The target is an Smr domain-containing protein from the Terrabacteria group, and the sequence used here may cover just one domain of it. The site combines strands, an adjoining loop and parts of nearby helices, with both aromatic and charged side chains. All structures and binding effects described here come from computation, and none has been measured.

Target sequence: MHNLNLMGSNHLPSIDLHGMDRDTARILSKEFLEDQYSLGKRAVVIIHGKGKRVLKQEIHEMLKREKIVQDFFIDFFNDGATIVELIEKTKN

The starting binder, a helical miniprotein of 85 residues: MNPYEEYISLFRAVPPDIRKEAAALSREGKHLDALVLVKRAVEEAGKPGEKDFKRRLKRFVRRMGRLSPKKFSGGREDLIEELLQ

Structure prediction before any mutation:
């Protein structure tokens, strides 16, 4: 594969929050994380934008508090996005 | 495997304590520093699988250098050289 298709079969689930207010973004992203966790996903993308860091800071503070979040980091291709690692869903 | 899954998988080579330190660096966008920290921890541990980890790490670094040369290296050729050892 000469050009990597980042949107291929292994594309991570994503939610785009840029332009939203802080409270709406927090609520929607938290619901998104819970939905993806219930589906057994191990990683997701939260797009918060590059502009002022209001959304980024709000989302990162929420991620620190979420029990289903293992770790998170800034995307190395796009600093307006955060990659979130979810804990493994247990059987039962 | 997409680049995000590959990146995350490299962090799983180290214990949670070290993984959290690497994640903190990655939260600041210091991805090369995070990878160096993980690589050095794997080397220090000396467990079976170190060679496989290093092969995967080198493959990832070369892949990212092709996809985004300016953003990924960030003028940090010294770290790139270490990661490719």
């Amino acid at each position: 594969m000469h050009n990597l298709n980042l949107m291929g079969s292994n594309h991570l689930p994503s939610i785009d929050l840029h332009g939203m207010d802080r409270d709406t973004a927090r609520i929607l992203s938290k619901e998104f994380l819970e939905d993806q966790y219930s589906l057994g996903k191990r990683a997701v993308v939260i797009i918060h934008g590059k502009g002022k860091r209001v959304l980024k800071q709000e989302i990162h503070e929420m991620l620190k508090r979420e029990k289903i979040v293992q770790d998170f980091f800034i995307d190395f291709f796009n600093d307006g996005a955060t990659i979130v690692e979810l804990i493994e869903k247990t059987k039962n | 495997m997409n680049p995000y899954e590959e990146y995350i998988s490299l962090f799983r080579a180290v214990p949670p304590d070290i993984r959290k330190e690497a994640a903190a660096l990655s939260r600041e966008g210091k991805h090369l520093d995070a990878l160096v920290l993980v690589k050095r921890a794997v080397e220090e541990a000396g467990k079976p699988g170190e060679k496989d980890f290093k092969r995967r790490l080198k493959r990832f670094v070369r892949r990212m250098g092709r996809l985004s040369p300016k953003k990924f290296s960030g003028g940090r050729e010294d770290l790139i050289e270490e990661l490719l050892q």

Each mutant is built on the best design so far and compared with it. Every change is in the binder.

## Two loop positions

What do G29A and K71M do? Together they are predicted to boost binding, and both are carried forward. Gly29 had no steady contact, while alanine's methyl group rests on target Ile74. Lys71 hydrogen-bonded to the backbone of target Phe77 but sat near the like charge of target Lys50. Methionine gives up the bond, removes the repulsion and lies against Phe77. Either change could account for the gain.

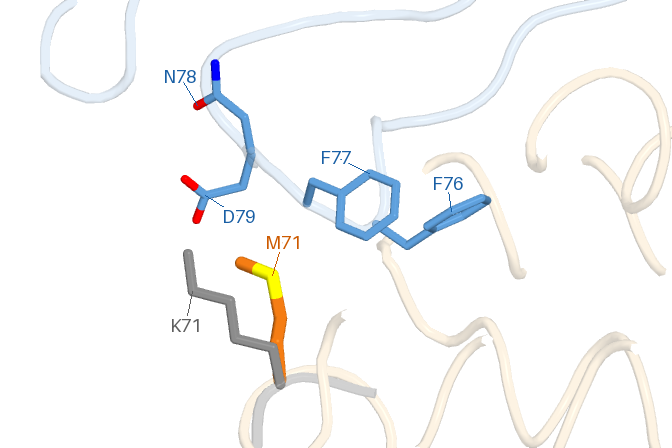
K71M beside target Phe76, Phe77, Asn78 and Asp79, with the old side chain gray, the new one orange and the target's residues blue. In every panel, a dashed line is a polar contact in that particular model; the discussion ignores those that don't recur across predictions.

## The arginines of helix 2

How does a mutant with R19Y and R27L fare? It is far inferior by the score. Arg27 formed a salt bridge with target Asp71, and both touched target Phe72 and hydrogen-bonded to its backbone. Leucine offers only nonpolar contact, with target Phe72 and Phe73. Tyr19 bonds to Asp71, which Arg19 only grazed, but the binder shifts and its first helix loses contacts with target Phe76 and Phe77.

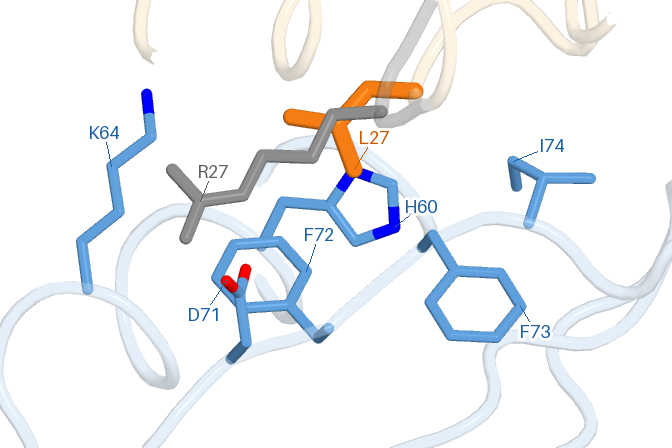
R27L near target Asp71, Phe72, Phe73 and Ile74.

## Aromatics on helix 1

What about E5Y with R12F? The predicted effect is negative. Tyr5 reaches target Ala43, where Glu5 had no steady partner. Phe12, however, makes no lasting contact. Losing Arg12's salt bridge to target Glu85 may outweigh the relief of removing its charge from beside target Arg42.

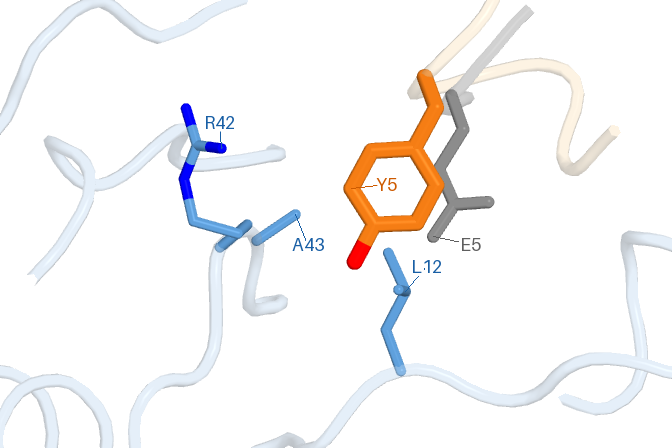
E5Y with target Leu12, Arg42 and Ala43.

## Serines in and out

Do N2S, S26M and S68Y help? They are predicted to diminish binding sharply, and the binder can no longer be placed reliably. Asn2 hardly met the target, but Ser26 lay against target Phe73 with its backbone bonded to that of target Ile74, and Ser68 touched target Phe77. Larger side chains might crowd these spots, though there is no dependable structure to check.

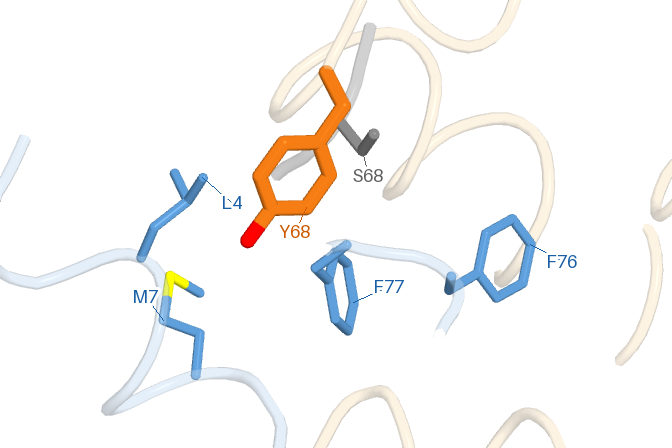
S68Y near target Leu4, Met7, Phe76 and Phe77.

## Changes on three helices

What happens with I8S, R27L and L67F? The predicted effect is strongly negative. Leu27 again forfeits arginine's polar bonds, and again the binder shifts. Ser8 swaps isoleucine's packing against target Phe73 and Glu85 for a hydrogen bond to Glu85, while Phe67 meets target Met7 instead of the Phe77 that leucine touched. R27L is common to both shifted mutants, making it a likely contributor.

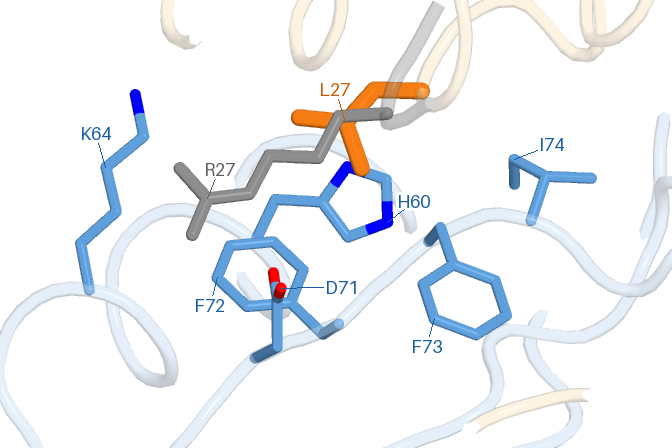
R27L among target His60, Lys64, Asp71 and Phe72.

## Two tyrosines and an aspartate

How do R19Y, R27Y and S68D perform? This mutant is much inferior by the score, with no trustworthy binding position. Arg19 was peripheral, but tyrosine at 27 cannot reproduce the salt bridge to target Asp71, and Asp68 puts a charge where serine touched target Phe77. Either could plausibly hurt.

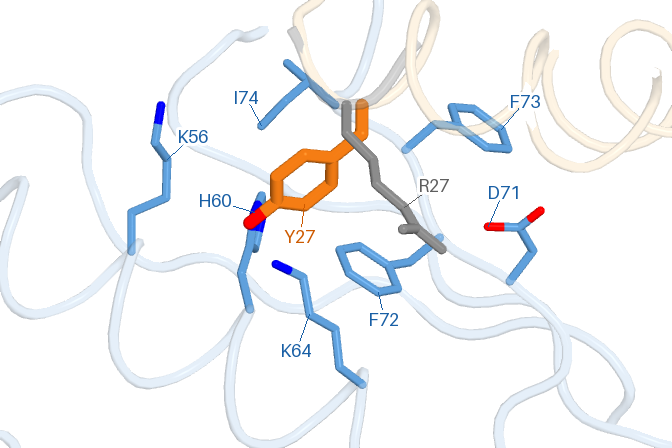
R27Y overlaid on the earlier design's pose, near target Asp71, Phe72 and Phe73.

## Smaller polar residues on helix 1

What comes of Y7S and R12Q? Binding is predicted to diminish greatly, and the modelled complex becomes uncertain. Tyr7 spanned target Phe73 and Phe76, a surface that serine is probably too small to cover. Glutamine, meanwhile, lacks the charge that paired Arg12 with target Glu85.

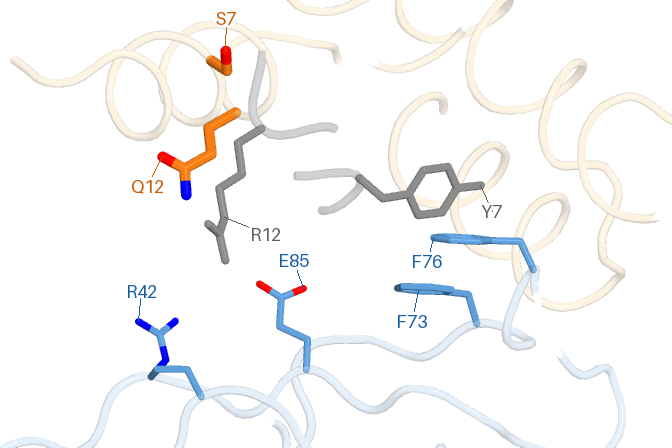
Y7S and R12Q superimposed on the earlier design's pose, with target Arg42, Phe73, Phe76 and Glu85.

## Three ring side chains

Can Y4F, Y7M and H31M stand in for the originals? The predicted effect is heavily negative, and no convincing arrangement emerges. Phenylalanine lacks the hydroxyl with which Tyr4 can bond to target Asp75. Methionine cannot match His31's bond to the backbone of target Ile74, or Tyr7's flat ring against target Phe73 and Phe76. Any of these losses may matter.

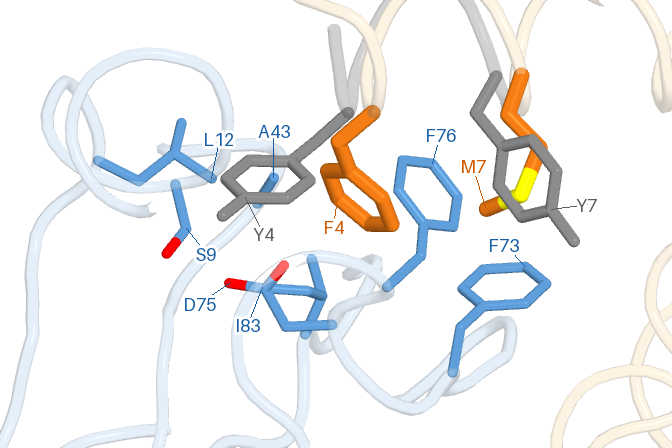
Y4F and Y7M near target Leu12, Phe73, Asp75, Phe76 and Ile83.

## The N-terminus and position 29

What if N2D is paired with A29G? The result is inferior by the score. Asp2, like Asn2, only brushes target His11 and Leu12. Returning to glycine at 29 removes the contact with target Ile74, and binder Pro3 also comes away from target Phe76 and Phe77. This suggests that the alanine is useful, although the added charge at position 2 could play a part.

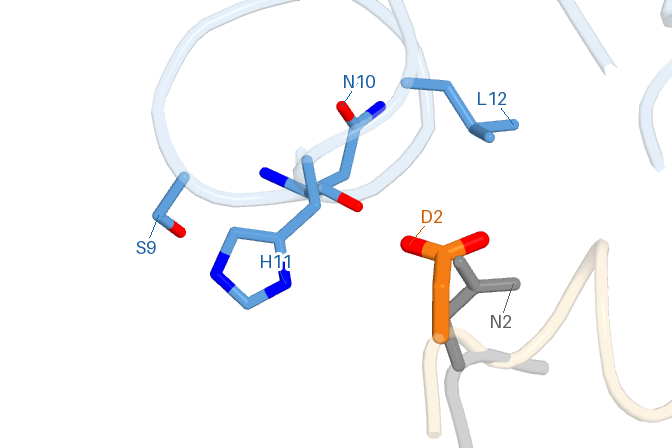
N2D beside target Ser9, Asn10, His11 and Leu12.

## Positions 8 and 67

Where do I8M and L67E lead? The predicted effect is positive, so both changes stay. Met8 touches the same target residues as isoleucine, Phe73 and Glu85, and its flexible chain may fit them better. Glu67 keeps leucine's contact with target Phe77 and adds target Met7, perhaps through the nonpolar stem of its side chain. Binder Met71 now reaches target Phe76 too.

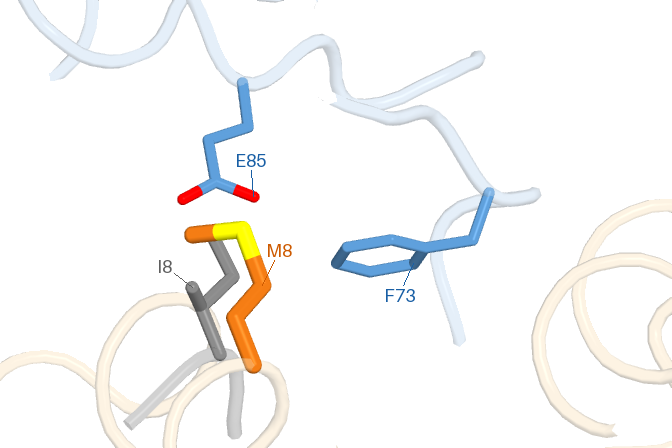
I8M against target Phe73 and Glu85.

## Positions 7, 26 and 27

How does the binder take Y7L, S26M and R27S? They are predicted to diminish binding substantially. Leu7 retains tyrosine's partners, target Phe73 and Phe76, and Met26 touches both as well. But position 26 loses its backbone bond to target Ile74, and Ser27 makes only glancing contacts, without arginine's bonds to target Asp71 and Phe72. Nonpolar packing seems a poor substitute for these polar links.

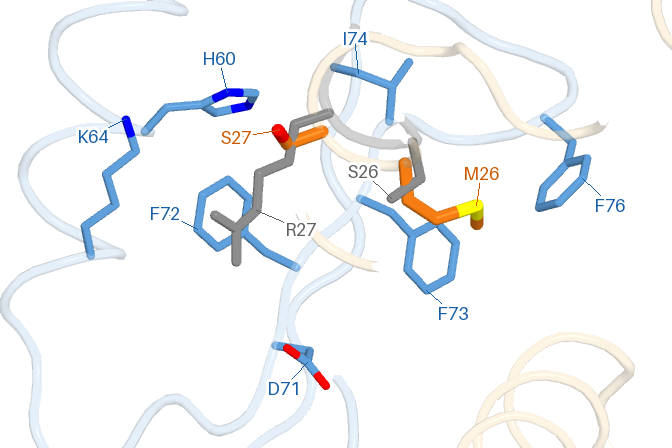
R27S and S26M near target Asp71, Phe72, Phe73, Ile74 and Phe76.

## Tryptophan, valine and leucine

What is the effect of R27W, R63V and P69L? By the score, the mutant is inferior by a wide margin. Trp27 keeps the bond to the backbone of target Phe72, packs against that residue and target Lys64, and gains a backbone hydrogen bond with target Lys56. What it lacks is the salt bridge to target Asp71, which points to arginine's charge as important. Positions 63 and 69 have little or no target contact before or after, though indirect effects are possible.

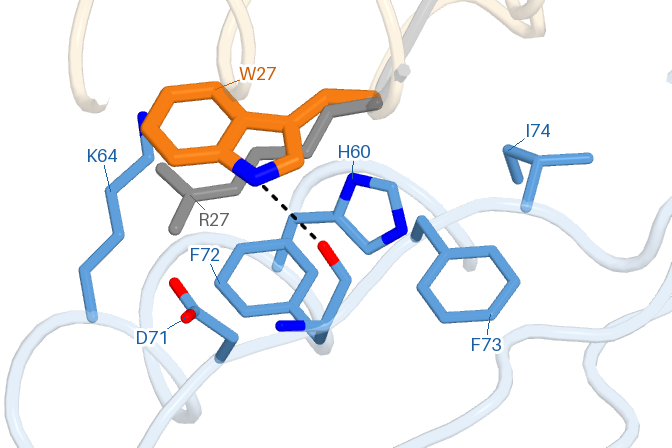
R27W with target His60, Lys64, Asp71 and Phe72.

## Charged residues on helices 3 and 4

Do D33E and R59A make a difference? The predicted effect is about neutral, and the best design so far stays as it is. Neither position holds a steady target contact with either side chain, which fits the outcome.

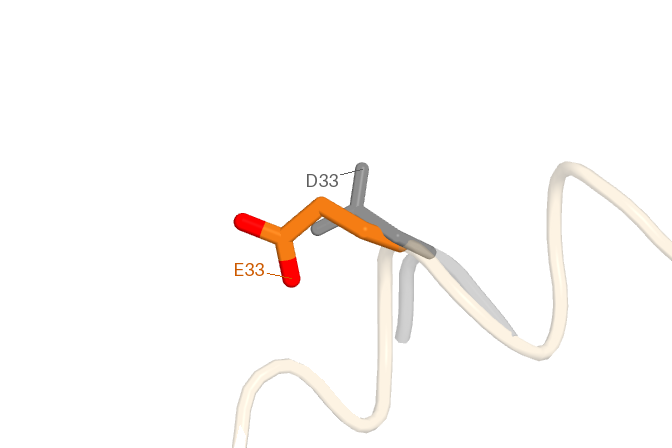
D33E, with no target residue close enough to draw.

## A pair of leucines

How about Y4L and K70L? The predicted effect is severely negative, leaving the binder's placement in doubt. Tyr4 nestled among target Leu12, Phe73, Phe76, Phe77 and Ile83 and hydrogen-bonded to target Asp75. Leucine is smaller and cannot make that bond. Leu70 removes a like charge near target Lys50, but also lysine's salt bridge to target Asp79, so both changes may be costly.

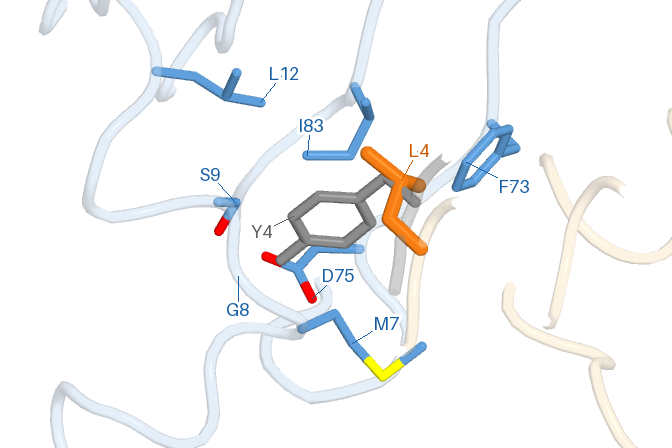
Y4L among target Leu12, Phe73, Asp75 and Ile83.

## Positions 23, 32 and 52

What do A23R, L32A and D52E bring? This mutant is superior by the score and becomes the best design so far. Ala23 scarcely reached target Asp71, whereas the longer, positive Arg23 lies against it and joins binder Arg27 in salt-bridging to it. Positions 32 and 52 have no steady target contact before or after, so A23R is the likeliest cause, though it is not tested alone.

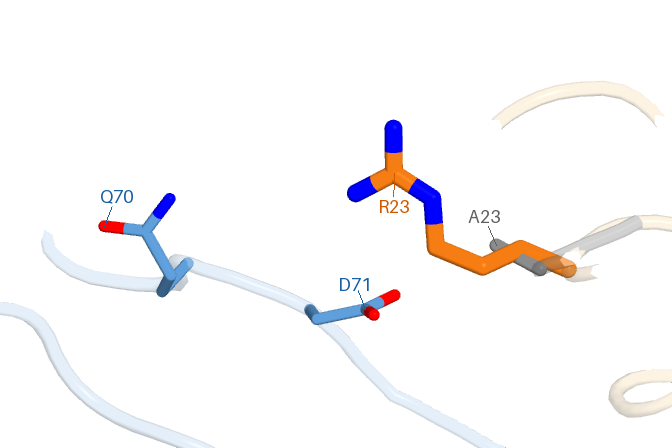
A23R beside target Gln70 and Asp71.

## Three hydrophobic replacements

What follows from E28I, H31F and E67W? A large drop in binding is predicted. Ile28 loses glutamate's salt bridge to target Lys56. Phe31 keeps histidine's packing against target Ile74 and Phe76 but not its bond to the Ile74 backbone, and binder Arg27 loses its bond to the backbone of target Phe72. Trp67 touches target Met7 as well as glutamate's partner Phe77, apparently too little to compensate.

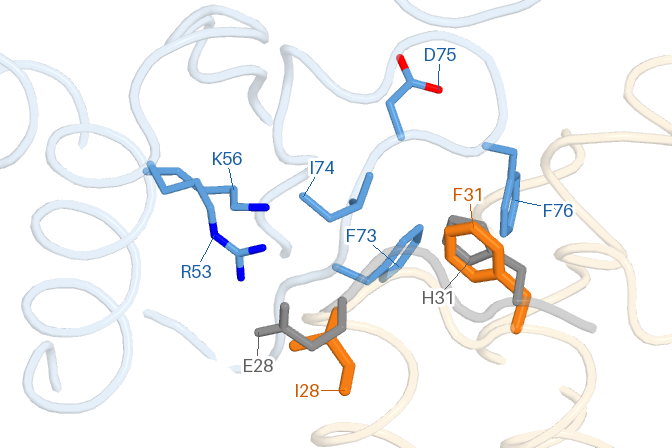
H31F and E28I near target Lys56, Ile74 and Phe76.

## What the target wants

The best design overall carries G29A, K71M, I8M, L67E, A23R, L32A and D52E. It is far superior to the start by the score, and its interface is predicted with confidence.

Final sequence: MNPYEEYMSLFRAVPPDIRKEARALSREAKHADALVLVKRAVEEAGKPGEKEFKRRLKRFVRRMGRESPKMFSGGREDLIEELLQ

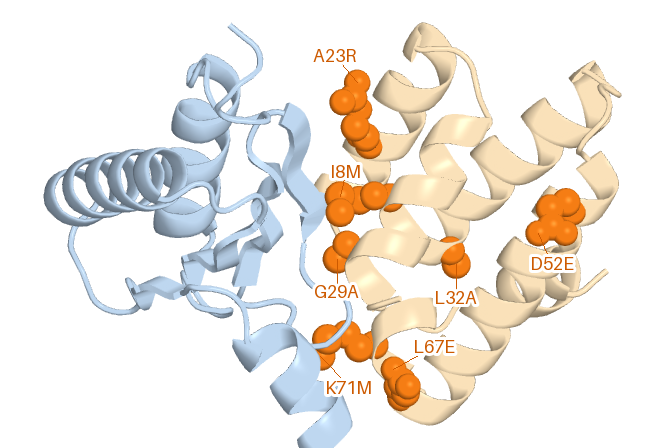
The final complex, with the target pale blue, the binder pale orange and side chains that differ from the start as orange spheres.

Since the changes came in groups, the role of each position is an inference. The predictions favor close nonpolar cover for target Phe73, Phe76 and Phe77, supplied by binder Pro3, Tyr4, Tyr7, Met8, Phe60, Met64 and Met71. Tyrosine suits position 4 because it both packs and bonds to target Asp75. Small side chains fit at binder positions 26 and 68, and alanine at 29 reaches target Ile74.

Around that patch, the predictions favor polar partners for the target's backbone and charges. Binder Arg27 bonds to the backbone of target Phe72, and binder Ser26 and His31 to that of target Ile74. Binder Arg23 and Arg27 pair with target Asp71, binder Arg12 with target Glu85, and binder Glu28 with target Lys56.

The main thing to avoid is trading these bonds for hydrophobic bulk. Every mutant that replaces binder Tyr4, Tyr7, Arg12, Ser26, Arg27 or His31 is predicted to bind less well, even when it gains new contacts.